Side-chain substitutions in a minibinder against dephospho-CoA kinase

The target is dephospho-CoA kinase from Enterococcus faecalis, the enzyme that completes coenzyme A synthesis.

Target sequence: MTKVLGITGGIATGKSTVVALFKKAGYPIVDGDIIAREIVAKGQPALAAIVETFGPEIVLTTGELDRKKLGQLIFASPQKRELLNETLKPFLRKEILRQIEEAKKKAALVIVDIPLLYEAHYEAIMDQVAVVYVPEKIQKERLMARNQLTEEEAQQRIASQWPIEMKKERADIVFDNQGTREETEQQVKKWLEEQIGKK

Its site is largely helical. Nonpolar residues such as A36, V40, F75 and L88 lie among charged ones such as D33, R67 and R81. Another stretch runs from E153 through S160 into a loop bearing W162.

The binder has 81 residues and meets the site mainly through helices 3 and 4.

Starting sequence: SMKSLKELKKDFVDFVNSYTADDFDTEQGGNKVLNELMKIYMQAYELKKAKPEMKEEIEEFMEKVMEASLMYYYILLVFHN

All structures and outcomes here are predictions from modelled interfaces, not measurements. Each trial alters the template, the best design so far, and is compared with it. Positions refer to the binder, and residues such as D33 are the target's unless marked otherwise.

1. Predicted binding after Y to M at position 74 is weaker. On helix 4, the tyrosine lies against A36 and L92, whereas methionine touches L88 and L92. Binder E67 also loses its hydrogen bond to N85, so the cost may extend beyond the substituted side chain.

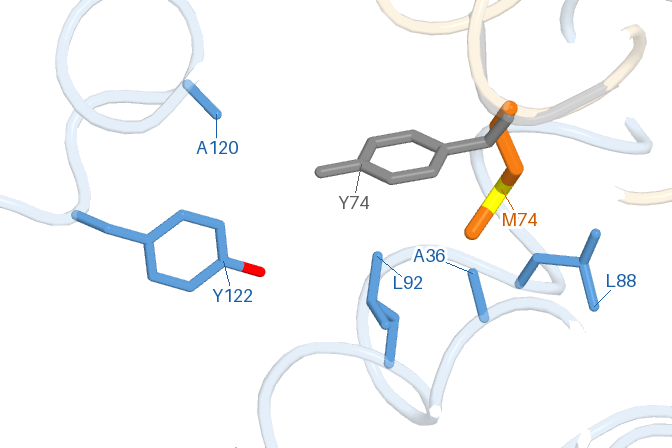
Y to M at position 74, with the old side chain gray, the new one orange and target A36, L88 and L92 blue. Only one of the repeated predictions is pictured each time, with dashes for its possible hydrogen bonds; the text counts only contacts that most of the models share.

2. L to Q at position 34 with E to N at position 63 is expected to lower affinity. The helix 3 leucine rests on S160, but glutamine finds no lasting partner. On helix 4, asparagine keeps the hydrogen bond to H121, while binder E67 loses its bond to N85. Either substitution could be responsible.

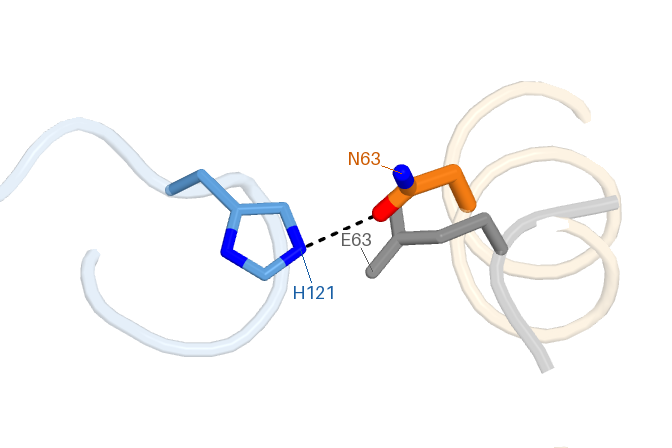
E to N at position 63, beside target H121.

3. Checked in silico, Y to K at position 73 with V to I at position 78 looks like a downgrade. The tyrosine hydrogen-bonds to D33 and lies against D33 and L116; lysine forms a salt bridge with D33 and touches P115. Isoleucine keeps valine's contacts and adds packing against R67. A charge pair may be a poor exchange for the ring, though neither substitution is tested alone.

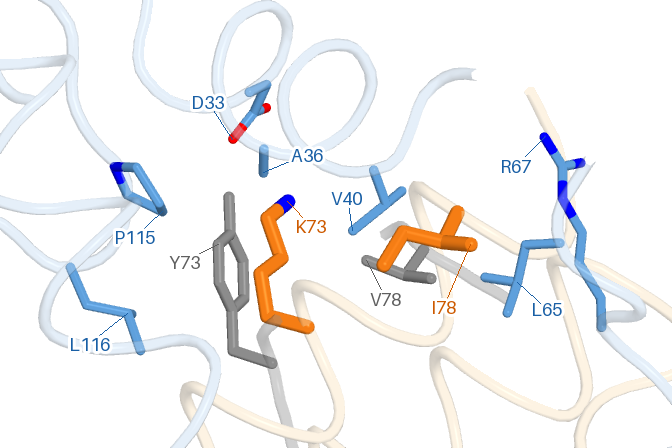
Y to K at position 73 and V to I at position 78, with target D33, V40, R67, P115 and L116.

4. Y to I at position 74 with L to W at position 77 greatly weakens predicted binding. In the template, the tyrosine meets A36 and L92, and the leucine meets D33 and R37. The variant cannot be placed reliably on the target, so no new contacts are available to explain the loss.

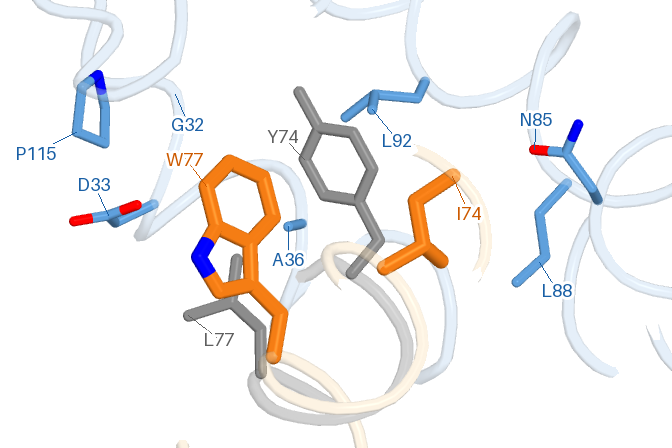
Y to I at position 74 and L to W at position 77, near target D33, A36, L88 and L92.

5. M to H at position 66 with Y to V at position 73 is a large computed regression from the template. The original helix 4 residues touch E119 and the D33 and L116 pair, respectively. How the variant sits is uncertain, although valine could not supply the tyrosine's side-chain hydrogen bond.

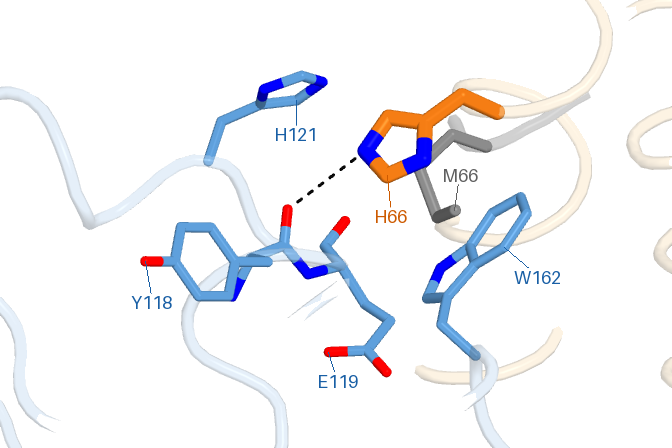
M to H at position 66, near target E119, H121 and W162.

6. Modelled binding after L to N at position 34 is weaker. Both side chains touch S160, while binder L77 loses R37 and other helix 4 residues gain contacts. Leucine's larger nonpolar surface may cover this spot better than an amide, which is costly to remove from water.

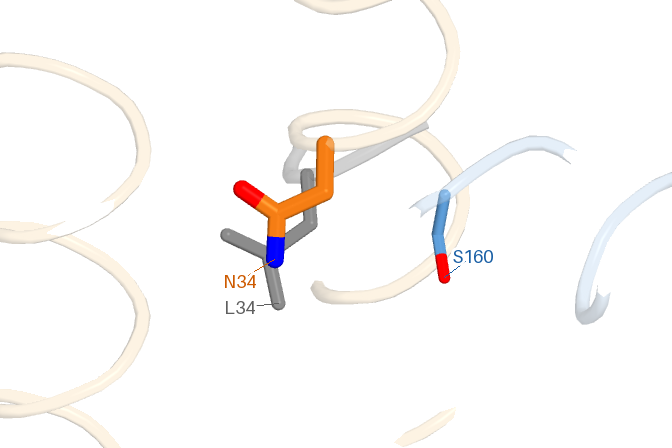
L to N at position 34, beside target S160.

7. N to R at position 35 with V to I at position 78 is expected to raise affinity. Arginine keeps the helix 3 contact with Q156 and also reaches A159. Isoleucine, like valine, rests on V40 and has a backbone hydrogen bond to R67. The larger side chains may pack more fully, but the credit cannot be divided. Both enter the template.

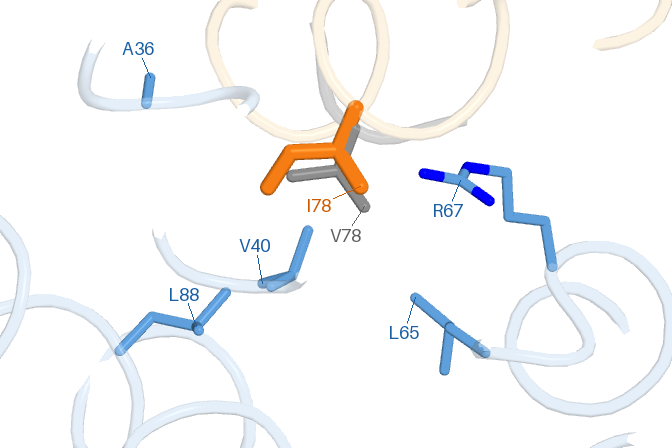
V to I at position 78, near target V40, L65 and R67.

8. In silico, Q to R at position 28 with M to A at position 66 looks like a downgrade. The helix 3 glutamine only grazes Q156, and arginine holds no stable contact. Methionine spans E119 and W162, while alanine reaches only E119. Lost packing against the tryptophan is one plausible cause, and binder E67 also loses its hydrogen bond to N85.

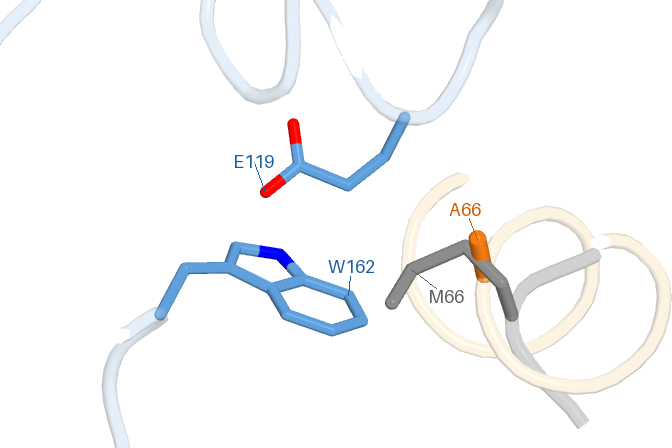
M to A at position 66, with target E119 and W162.

9. N to Y at position 31 improves predicted binding. Both residues meet R157 from helix 3, but an aromatic ring offers arginine a broader face. One turn away, binder Q28 gains hydrogen bonds to Q156 and the backbone of E153, suggesting that this end of the helix seats better. The tyrosine joins the template.

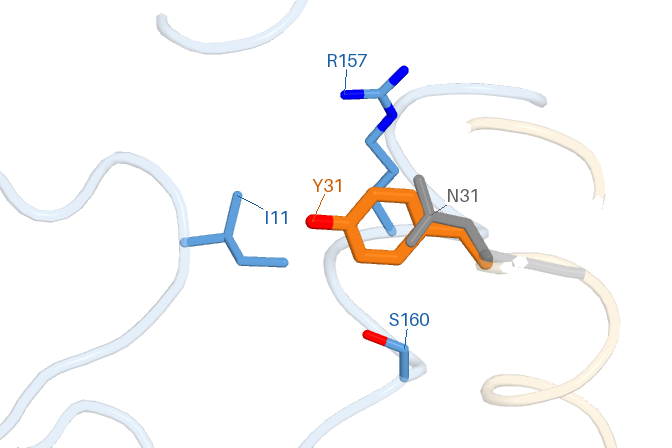
N to Y at position 31, with target I11, R157 and S160.

10. R to A at position 35 with Y to M at position 74 is a computed improvement on the template. Alanine retains Q156 and A159, so those contacts need no long side chain. Methionine keeps A36 and exchanges L92 for the nonpolar I39 and L88. The same substitution fares worse alone in trial 1, where it misses A36 and I39, so the gain may come from alanine or from methionine's altered setting. Both are carried forward.

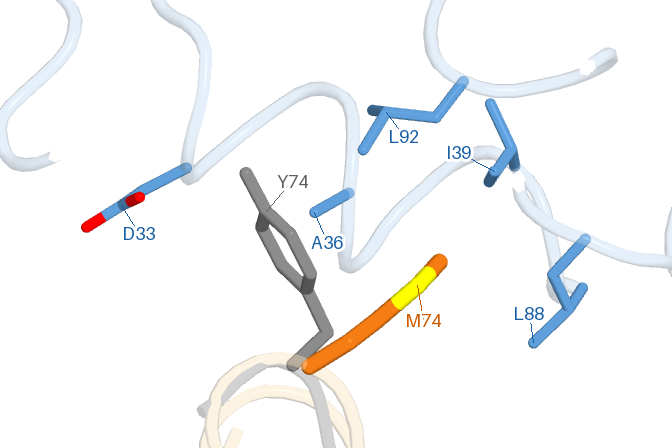
Y to M at position 74, among target A36, I39, L88 and L92.

11. Predicted binding after M to L at position 74 is about the same. Leucine keeps A36 and L88 but misses I39. This nonpolar patch appears to accept either side chain, and the template retains methionine.

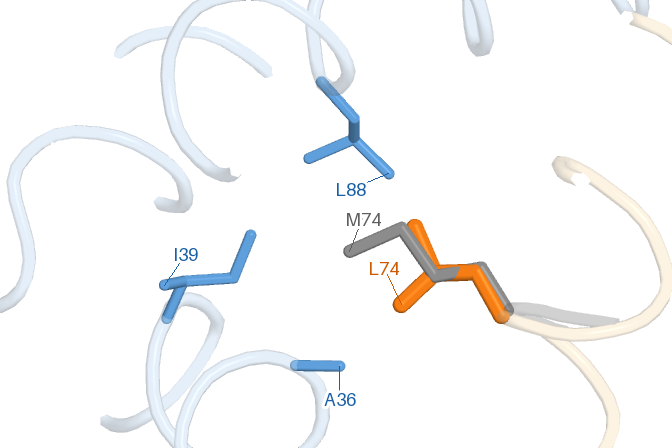
M to L at position 74, with target A36, I39 and L88.

12. Y to F at position 31 with F to L at position 79 is expected to lower affinity. The ring at position 31 still meets R157 without its hydroxyl. Near the end of helix 4, leucine touches R67 and G71, but the position's backbone hydrogen bond to R67 disappears. Binder M74 also loses A36 and I39, so a shift in helix 4 may contribute.

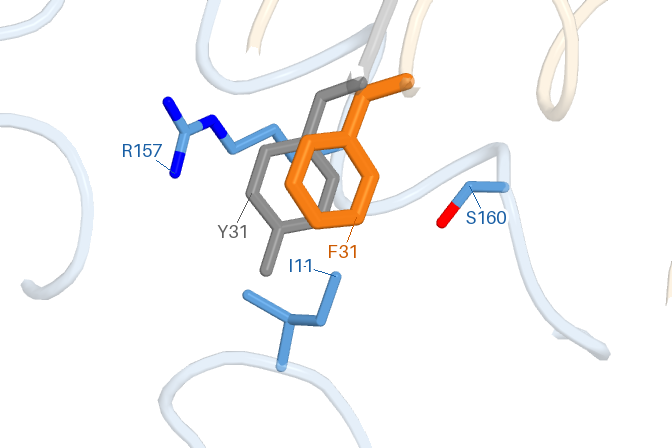
Y to F at position 31, with target I11, R157 and S160.

13. Checked by computation, L to F at position 34 with Y to V at position 41 looks like a severe downgrade. Phenylalanine preserves the S160 contact. The helix 3 tyrosine both lies against W162 and hydrogen-bonds to it, whereas valine makes no consistent contact. That loss is the more visible explanation, though the added bulk at position 34 may also matter.

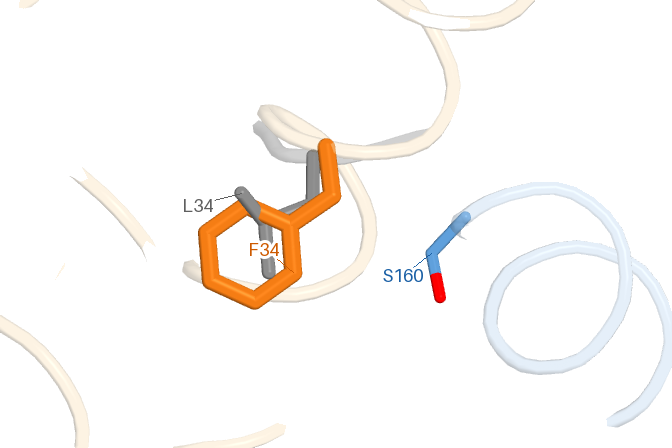
L to F at position 34, beside target S160.

14. Y to F at position 41 with Y to R at position 72 weakens modelled binding. Phenylalanine stays against W162 but forfeits the hydrogen bond. On helix 4, arginine gives up the tyrosine's packing against F75 and R81 and brings a positive charge close to R81. Both changes could be costly.

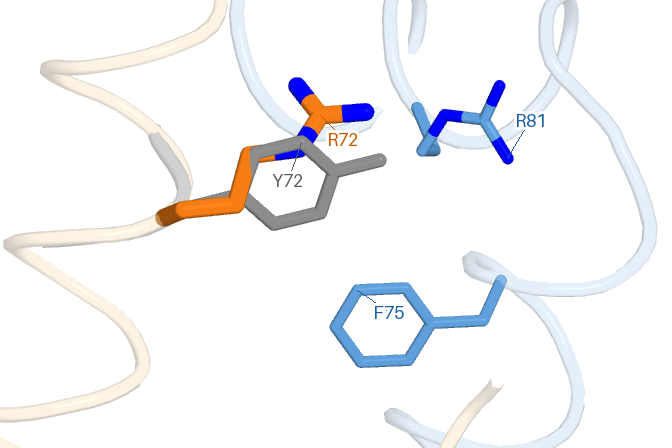
Y to R at position 72, with target F75 and R81.

15. K to V at position 32 with Y to M at position 73 is a predicted regression from the template. Valine touches Q156 from helix 3, as lysine does. Methionine keeps L116 but loses both packing and hydrogen bonding with D33. Together with trials 3 and 5, this suggests that tyrosine suits the mixed polar and nonpolar surface, although each trial includes a second substitution.

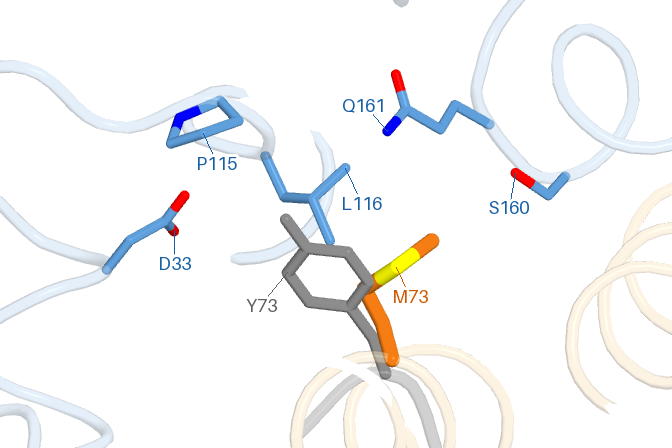
Y to M at position 73, near target D33, P115 and L116.

16. Computed binding after Q to E at position 28 is weaker. Glutamine hydrogen-bonds to Q156, R157 and the backbone of E153. Glutamate still touches E153 and forms a salt bridge with R157, but its charged side chain cannot donate a hydrogen bond. The charge pair apparently fails to repay the lost network.

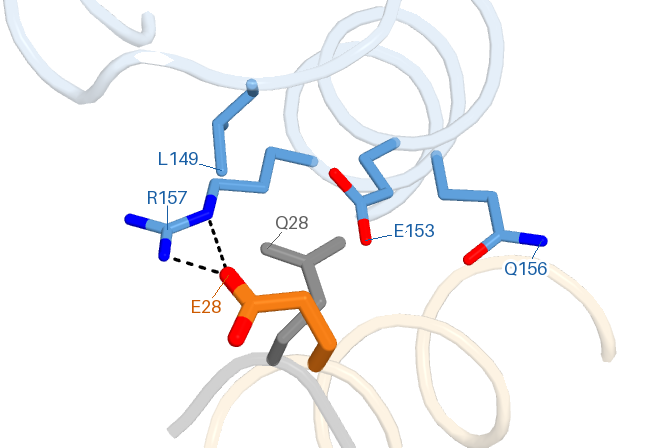
Q to E at position 28, with target E153, Q156 and R157.

17. M to H at position 38 is expected to lower affinity. From helix 3, methionine lies along A159, S160, Q161 and W162. Histidine loses W162, perhaps because its rigid, polar ring follows this surface less well. Binder M74 also loses A36 and I39, as it does in trials 12, 15 and 16, so the cause may not be wholly local.

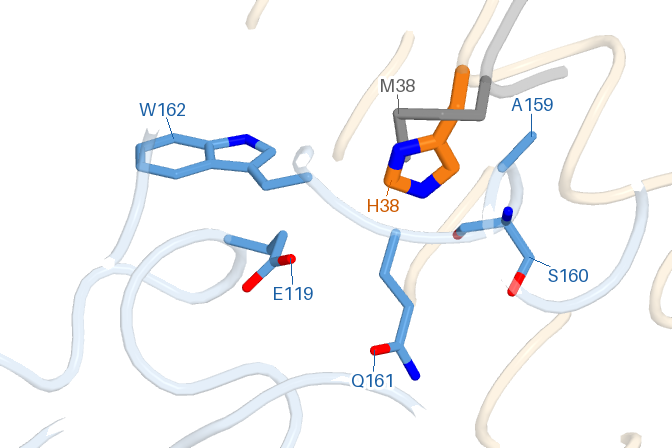
M to H at position 38, with target A159, S160, Q161 and W162.

The best design is the template from trial 10, which has a confidently modelled interface and is predicted to bind far better than the start. It carries N to Y at position 31, N to A at position 35, Y to M at position 74 and V to I at position 78.

Final sequence: SMKSLKELKKDFVDFVNSYTADDFDTEQGGYKVLAELMKIYMQAYELKKAKPEMKEEIEEFMEKVMEASLMYYMILLIFHN

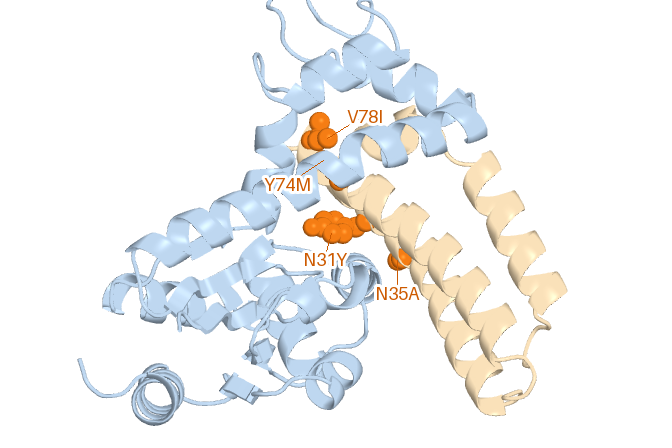
The final complex, with the target pale blue, the binder pale orange and the side chains that differ from the start as orange spheres.

On helix 3, the predictions favor glutamine at position 28 for hydrogen bonding, tyrosine at 31 against R157, leucine at 34 over S160 and methionine at 38 reaching W162. Single substitutions support each of these. Paired substitutions suggest that alanine suffices at position 35 and that position 41 benefits from both the ring and the hydroxyl of tyrosine.

On helix 4, they favor methionine or leucine at position 74 against A36 and L88, at least in the final setting. Less directly, they support methionine at position 66, tyrosines at 72 against F75 and R81 and at 73 across D33 and L116, isoleucine at 78 on V40, and phenylalanine at 79 beside R67. They disfavor polar replacements at positions 34 and 38, shorter side chains facing W162, a positive charge beside R81, and salt bridges gained at the expense of existing packing or hydrogen bonds.